Side-chain swaps in an antibody Fv designed against a Rieske domain-containing protein

The target is a Rieske domain-containing protein from a Myxococcales bacterium, possibly a single domain of it.

Target sequence: MAYERVANLNDIPHGRGLCVEIGPVEVGLFRVGGEVYAMENRCPHGDAQLSEGDLAGCVIVCSAHGWDFDVTTGFKPGDPDGFPIPCFAVRIDGDDVSVDVDDVINMRRRR

Starting Fv, numbered sequentially along each chain (H: marks heavy-chain residues and L: light-chain residues; target residues have no prefix): VH: EVQLVESGGGLVQPGGSLRLSCAASGFTFDDYFMHWVRQAPGKGLEWVGLIVAVNGGTIYDPKFQDRATISADNSKNTAYLQMNSLRAEDTAVYYCAREYGRVLLYWGQGTLVTVSS VL: DIQMTQSPSSLSASVGDRVTITCRASRDIGKLLNWYQQKPGKAPKVLIYYASRLAEGVPSRFSGSGSGTDYTLTISSLQPEDFATYYCLQRVDISPTFGQGTKVEIK

Computed backbone of the complex, before any changes:
Amino acid sequence: MAYERVANLNDIPHGRGLCVEIGPVEVGLFRVGGEVYAMENRCPHGDAQLSEGDLAGCVIVCSAHGWDFDVTTGFKPGDPDGFPIPCFAVRIDGDDVSVDVDDVINMRRRR
Amino acid sequence: EVQLVESGGGLVQPGGSLRLSCAASGFTFDDYFMHWVRQAPGKGLEWVGLIVAVNGGTIYDPKFQDRATISADNSKNTAYLQMNSLRAEDTAVYYCAREYGRVLLYWGQGTLVTVSS
Amino acid sequence: DIQMTQSPSSLSASVGDRVTITCRASRDIGKLLNWYQQKPGKAPKVLIYYASRLAEGVPSRFSGSGSGTDYTLTISSLQPEDFATYYCLQRVDISPTFGQGTKVEIK
Repeated sequence: MAYERVANLNDIPHGRGLCVEIGPVEVGLFRVGGEVYAMENRCPHGDAQLSEGDLAGCVIVCSAHGWDFDVTTGFKPGDPDGFPIPCFAVRIDGDDVSVDVDDVINMRRRR
Repeated sequence: EVQLVESGGGLVQPGGSLRLSCAASGFTFDDYFMHWVRQAPGKGLEWVGLIVAVNGGTIYDPKFQDRATISADNSKNTAYLQMNSLRAEDTAVYYCAREYGRVLLYWGQGTLVTVSS
Repeated sequence: DIQMTQSPSSLSASVGDRVTITCRASRDIGKLLNWYQQKPGKAPKVLIYYASRLAEGVPSRFSGSGSGTDYTLTISSLQPEDFATYYCLQRVDISPTFGQGTKVEIK
């Protein structure tokens, strides 16, 4: 597991996301309050980048078909039995945003 | 190191059933989607379906939806493919693969299923 | 339900030749296309992600290009170890689709 620095915090837009790439993984970065969340950046319904959608609270709305996802969980709101979008660990050091795409945080059961 | 090992192949009569296993190691099984892909002798690759290990959700290629069941036992780090009503055209090497991003990055060695009288 | 059509289905080439394989999707797939190499008796191995990104450990003689519906895998100088079958795979939605494959034989 290794964090990769991918963005300056101030480059992540409010009201949508920022797309970055780590190896084979396309990652969307989303600011919600004082936090940054990272998830795979493609709508499972098609090829639309989630980062180009509209972010309202913690819910990103896909621009192509209007599907919504909670960026903190990777699931459609209220659908825990659906197909999640993988979410990744994020570290912020000053303005440096780093992501570890090998640390998938939203698919492990609570212990 | 990520490893996937398929097993459970062999000779089956037409109309029969078979359960294949994909034993996984070197990663947190719950974190990833697991795919099944098959290949008939001399033919191309054919996607069968996937399982979302964390919640057990499955998706199948429509041509298998009636006769395939993908499942997982997360305590054993193992995915399964159950095939029913087997026919000669189901003779194939069956692979499991782990997704990483939108890439089937890690593959097992495959297990051969032969459907013959 | 995206169909992937590869061409040619097979080809023969000499060591050092430039080889080009094409893959056409039935609709725009937004560069969500991967290329795989499969040697006889072995599992497939990914060469190219997202149409053009070289996978780790893959020789630089392999490259990918394309957008929309038309994608190309190129081997700039064919080597003896490149005898294999090559597949494209779209991963636009959860249900990926392989191309039919292209068998490359070394003369």

All structures and outcomes below are computed by a prediction model, not measured, and real binding may differ.

(1) Each design is compared with its parent, the best sequence so far, which at first is the starting Fv. The first swap is H:Phe33 to Tyr, in CDR-H1, where the phenyl ring rests against Met107. The design is predicted to bind worse and is set aside. The model cannot place it reliably on the target. Tyrosine adds only a hydroxyl, so this nonpolar spot may lack the room or the hydrogen-bond partner for one.

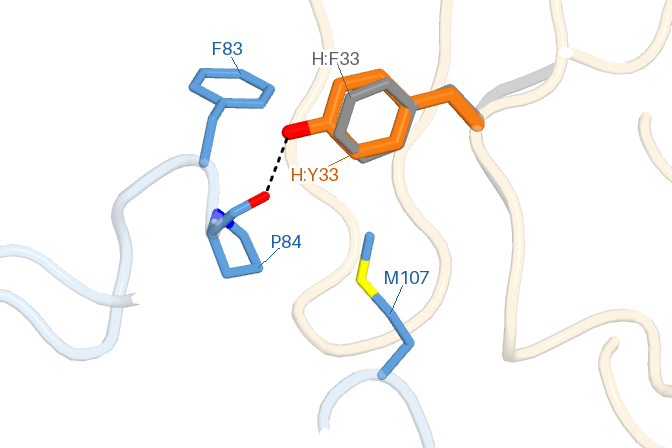
H:Phe33 to Tyr beside Phe83, Pro84 and Met107, with the old side chain gray, the new one orange and target residues blue, as in all close-ups. Dashes in these pictures mark polar contacts in a single prediction; the description keeps to bonds found in a majority of the models.

(2) H:Tyr100 to Arg alters a CDR-H3 residue that lies against Pro24, Val25 and Asp102 and hydrogen-bonds to the last of these. Predicted affinity is much lower, and the parent stays. No dependable binding mode emerges. Arginine could in principle pair with Asp102, but a flexible, charged chain is probably a poor substitute for a ring over proline and valine.

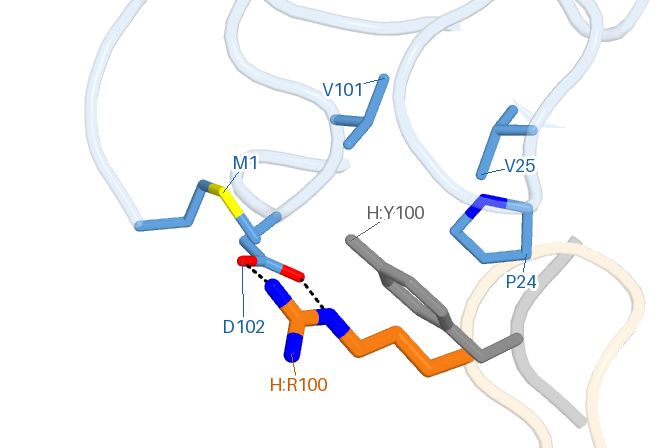
H:Tyr100 to Arg, with Pro24, Val25, Val101 and Asp102.

(3) This design combines H:Val52 to Arg, H:Tyr100 to Met and L:Leu32 to Phe. In the parent, the CDR-H2 valine touches Phe83 and Pro84, the tyrosine spans Pro24, Val25 and Asp102, and the CDR-L1 leucine meets Arg42 and Asp47. Together the swaps are predicted to destabilize the complex severely, and none is kept. The docking is uncertain. A charge against a hydrophobic patch, a lost hydroxyl and extra bulk in CDR-L1 are all plausible causes, but they cannot be separated.

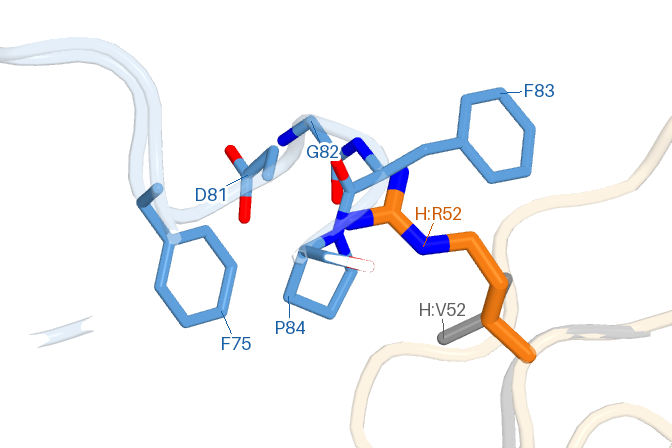
H:Val52 to Arg, overlaid on the parent's pose, near Phe75, Asp81, Gly82, Phe83 and Pro84.

(4) H:Tyr100 to Asn puts a small amide in place of the ring that covers Pro24 and Val25 and bonds to Asp102. The design is predicted to bind far worse and is dropped. Its position on the target is unresolved. Asparagine can donate a hydrogen bond but is probably too short to reach as tyrosine does, and like arginine it lacks an aromatic face.

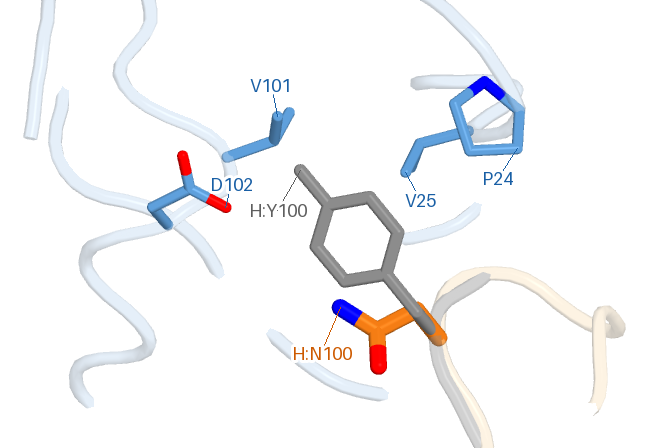
H:Tyr100 to Asn, superimposed on the parent's pose, with Pro24, Val25, Val101 and Asp102.

(5) In CDR-H2, H:Ile59 to His replaces an aliphatic side chain that contacts Phe83. Predicted affinity is higher, and this design becomes the parent. The histidine still touches Phe83, while nearby H:Asn55 gains a hydrogen bond to the Pro80 backbone and a contact with Asp81. A flat, polar ring may suit the phenylalanine while letting the loop settle more closely against the target.

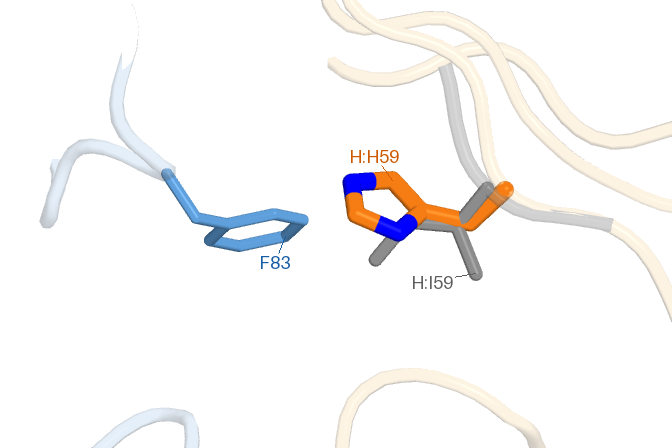
H:Ile59 to His next to Phe83.

(6) H:Tyr32 to Arg changes a CDR-H1 ring that leans on Val104. The swap is predicted to destabilize the complex strongly, so the parent is unchanged. The model finds no convincing arrangement for the pair. Valine offers nothing to a positive charge, and the ring may also help to shape the loop.

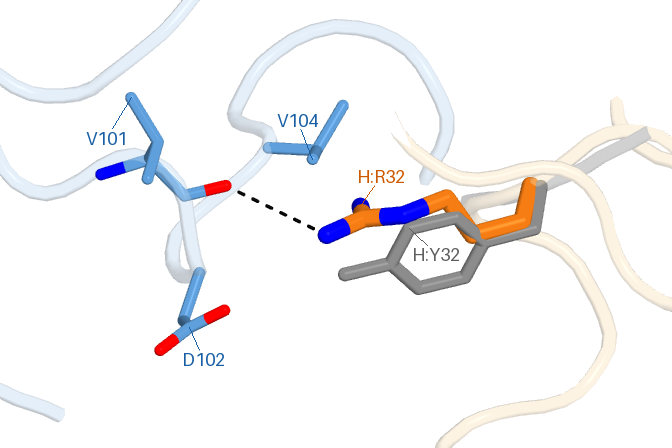
H:Tyr32 to Arg among Val101, Asp102 and Val104.

(7) The next swap, H:Asp30 to Pro, concerns a CDR-H1 residue that only grazes Met107. The design is predicted to bind better and takes over as parent. Proline is just as peripheral, and the contact gained is a distant one, between L:Tyr50 and Glu26. The contacts do not explain the gain well, though proline may hold the loop in a useful conformation.

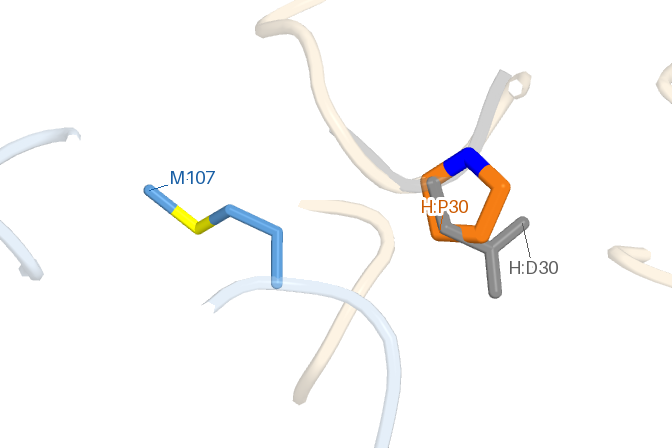
H:Asp30 to Pro near Met107.

(8) H:Thr28 to Ile, H:Asp31 to Glu and L:Ile94 to Val are made together. The threonine touches Arg108, the aspartate forms a salt bridge with Arg108 and rests on Val104 and Met107, and the CDR-L3 isoleucine meets Phe83. Predicted affinity is far lower, and the swaps are discarded. H:Ile28 makes no lasting contact. H:Glu31 keeps the aspartate's interactions but comes close to the like charge of Asp103. L:Val94 still reaches Phe83, whereas H:Phe33 loses Pro84. New light-chain hydrogen bonds to Arg42 and Pro24 evidently do not compensate. Repulsion and looser packing may both contribute, but no swap can be singled out.

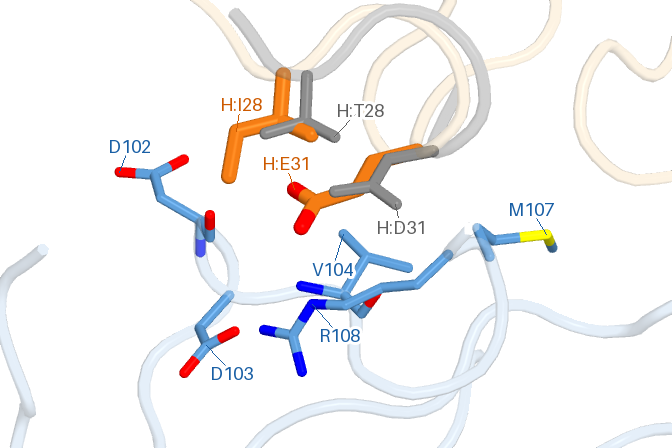
H:Asp31 to Glu and H:Thr28 to Ile, with Asp102, Asp103, Val104, Met107 and Arg108.

(9) H:Tyr32 to Arg is now made in the parent carrying H:Pro30, where the tyrosine still lies against Val104. The design is predicted to bind much worse and is not retained. Here the arginine hydrogen-bonds to the Val101 backbone in place of the Val104 contact. H:Thr28 loses Arg108, and H:Asp31 loses both Met107 and its salt bridge, although H:Pro30 picks up Arg109 and L:Tyr50 bonds to the Pro24 backbone. With design 6, this suggests that arginine disturbs the seating of CDR-H1 as a whole.

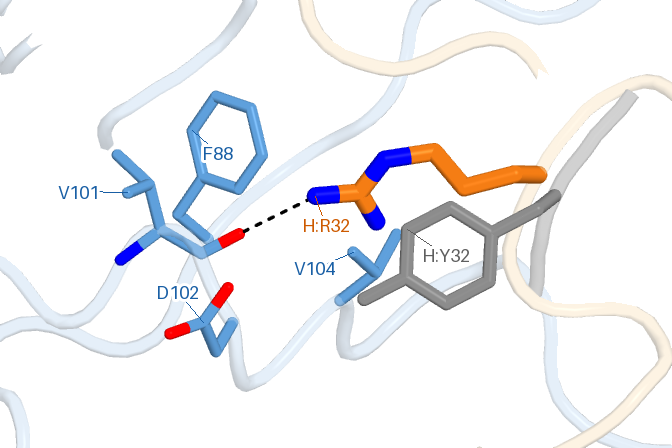
H:Tyr32 to Arg in the H:Pro30 background, with Phe88, Val101, Asp102 and Val104.

(10) This design joins H:Val103 to Asn in CDR-H3, L:Ile29 to Leu in CDR-L1 and L:Tyr50 to Trp in CDR-L2. The valine only brushes Pro24, the isoleucine is marginal to Asp47, and the tyrosine contacts Glu26. The combination is predicted to stabilize the complex, and all three swaps pass into the new parent. H:Asn103 and L:Trp50 each hydrogen-bond to the Pro24 backbone, and the indole spreads across Pro24, Glu26 and Arg42. L:Leu29 stays peripheral. H:Leu105 gains a contact with Pro24 and the L:Gly30 backbone bonds to Arg42, while L:Arg53 loses some packing with Glu21. Fuller enclosure of Pro24 is a likely reason, though the credit belongs to the set.

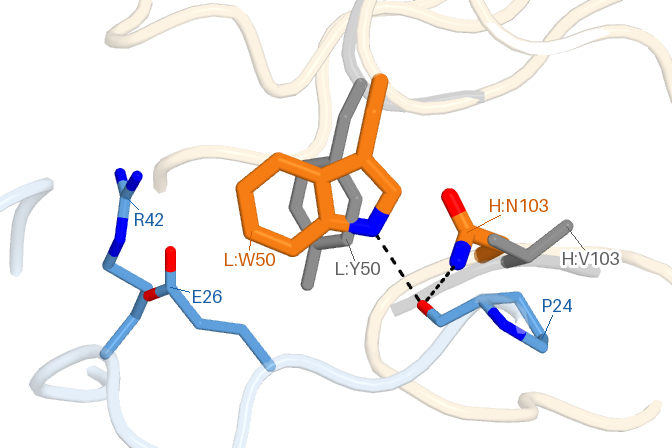
L:Tyr50 to Trp and H:Val103 to Asn around Pro24, Glu26 and Arg42.

(11) L:Tyr49 to Leu changes a framework residue whose ring lies against Pro24. Predicted affinity is sharply lower, and tyrosine is kept. The variant has no well-defined placement. Aromatic faces stack favorably on proline, and the smaller, branched leucine probably cannot supply the same surface.

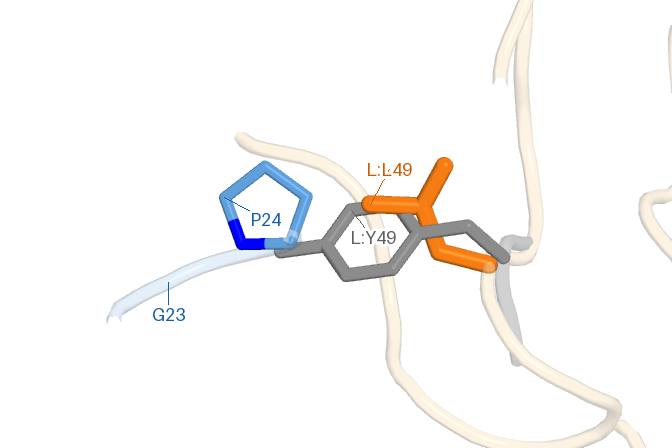
L:Tyr49 to Leu, laid onto the parent's pose, beside Gly23 and Pro24.

(12) H:Asp31 to Asn, H:Tyr100 to Phe and H:Arg102 to Asp come as a group. In the parent, the aspartate pairs with Arg108 and touches Val104 and Met107, the tyrosine covers Pro24 and Val25 and bonds to Asp102, and the CDR-H3 arginine hydrogen-bonds to the backbone of Arg42 and Cys43. The design is predicted to bind far worse and goes no further. Its docking is too uncertain to interpret. The swaps remove a negative charge, a hydroxyl and a guanidinium group, each used in a polar contact, so any of them could be responsible.

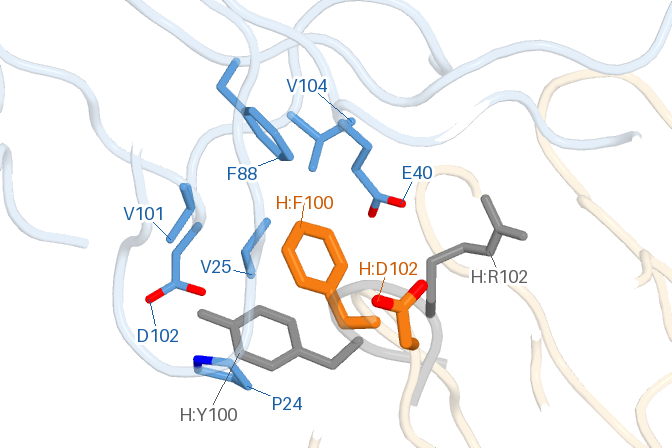
H:Tyr100 to Phe and H:Arg102 to Asp, overlaid on the parent's pose, with target residues including Pro24, Val25, Glu40 and Asp102.

(13) The light chain receives L:Leu29 to Tyr, L:Trp50 to Gly and L:Arg53 to His. The leucine lies at the fringe of Asp47, and the tryptophan covers Pro24, Glu26 and Arg42 and bonds to the Pro24 backbone. The CDR-L2 arginine forms a salt bridge with Glu21 and bonds to the Gly23 backbone. Predicted affinity is essentially unchanged, and the parent stays. L:Tyr29 remains marginal, L:Gly50 has no persistent contact, L:His53 only skims Glu21, and the bond from L:Gly30 to Arg42 disappears. The contacts do not explain why these losses cost so little. The lost interactions may be dispensable, or the swaps may offset one another.

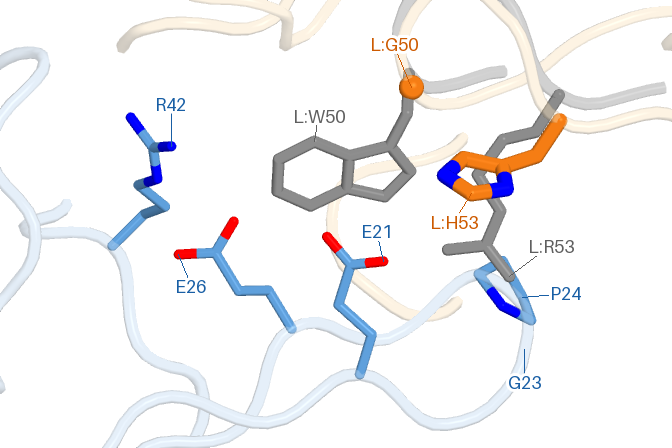
L:Trp50 to Gly and L:Arg53 to His, with Glu21, Gly23, Pro24, Glu26 and Arg42.

(14) L:Trp50 to Ile, made alone, replaces the indole that bonds to Pro24 and lies across Pro24, Glu26 and Arg42. This swap is predicted to destabilize the complex greatly and is rejected. No trustworthy binding mode is found. Since glycine is tolerated in design 13, albeit with other swaps, losing the indole is an incomplete explanation. A side chain branched close to the backbone may crowd the site or strain the loop in a way that tyrosine, tryptophan and glycine do not.

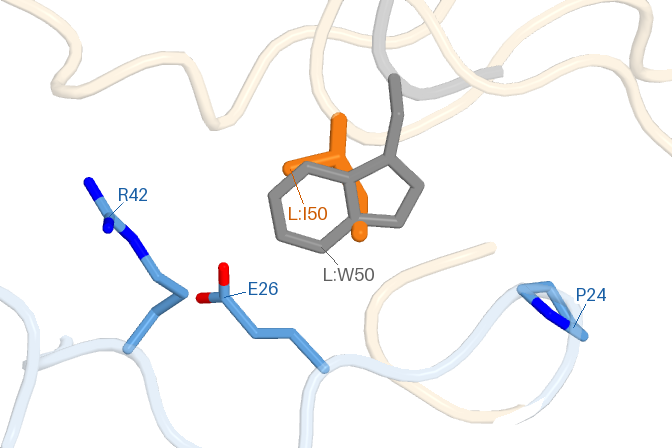
L:Trp50 to Ile near Pro24, Glu26 and Arg42.

(15) In CDR-L3, L:Ile94 to Tyr enlarges a side chain that touches His45 and Phe83. The design is predicted to bind worse, so isoleucine remains. The tyrosine keeps Phe83 and trades His45 for Pro44. Meanwhile H:Phe33 loses Pro84 and Pro86, and H:Arg102 loses its bond to Cys43. The larger ring may nudge the heavy chain away from the target.

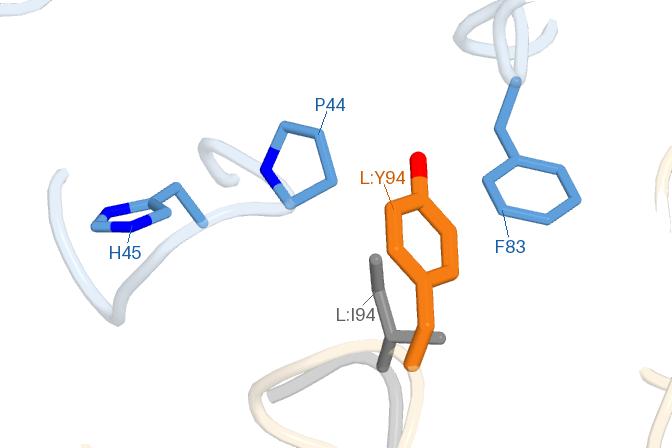
L:Ile94 to Tyr beside Pro44, His45 and Phe83.

(16) H:Asp31 to Val replaces the residue that pairs with Arg108 and rests against Val104 and Met107. Predicted affinity is much lower, and the parent stands. The model gives no settled complex. Valine might suit the nonpolar neighbors, but it cannot form the salt bridge, which is a likely cause of the loss.

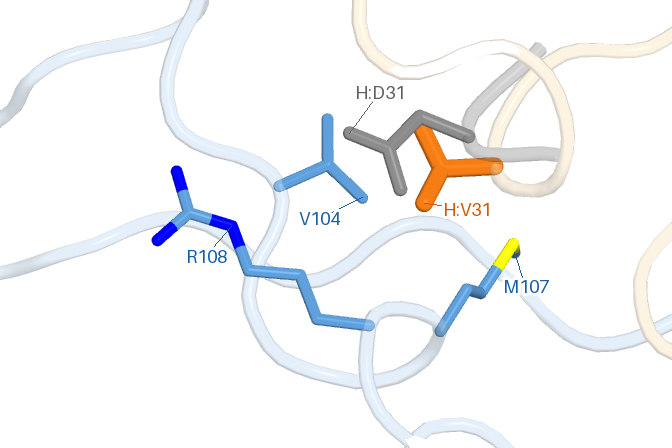
H:Asp31 to Val, with Val104, Met107 and Arg108.

The best overall is design 10, which carries H:Asp30 to Pro, H:Ile59 to His, H:Val103 to Asn, L:Ile29 to Leu and L:Tyr50 to Trp. Its interface is modelled with confidence, and it is predicted to bind far better than the starting Fv.

Final sequence: VH: EVQLVESGGGLVQPGGSLRLSCAASGFTFPDYFMHWVRQAPGKGLEWVGLIVAVNGGTHYDPKFQDRATISADNSKNTAYLQMNSLRAEDTAVYYCAREYGRNLLYWGQGTLVTVSS VL: DIQMTQSPSSLSASVGDRVTITCRASRDLGKLLNWYQQKPGKAPKVLIYWASRLAEGVPSRFSGSGSGTDYTLTISSLQPEDFATYYCLQRVDISPTFGQGTKVEIK

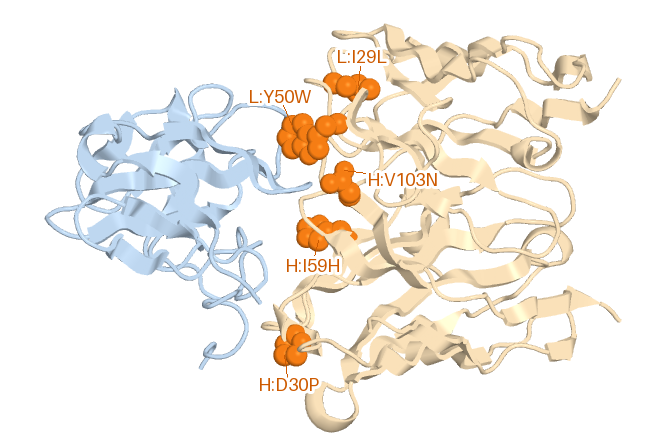
The final complex, with the target pale blue, the binder pale orange and side chains that differ from the start as orange spheres.

Against this target, the predictions favor a binder that surrounds Pro24 with aromatic rings and hydrogen-bond donors. H:Tyr100, which also bonds to Asp102, and L:Tyr49 are central, and no replacement tried at either is tolerated. H:Asn103 and L:Trp50 are favored as part of a set, although the contacts of L:Trp50 and L:Arg53 appear less essential.

Along Val104, Met107 and Arg108, the predictions favor a short acidic side chain at H:31, tyrosine at H:32 and phenylalanine at H:33, with proline at H:30. Around Phe83 they favor histidine at H:59 and a medium-sized aliphatic residue at L:94. H:Val52 against Phe83 and Pro84, and H:Arg102 against the Arg42 and Cys43 backbone, also form part of the interface, but neither is varied alone.

The swaps to avoid on these predictions are arginine for the ring at H:32 or H:100, a smaller nonaromatic residue at H:100 or L:49, removal of the charge at H:31, isoleucine at L:50, and tyrosine at H:33 or L:94.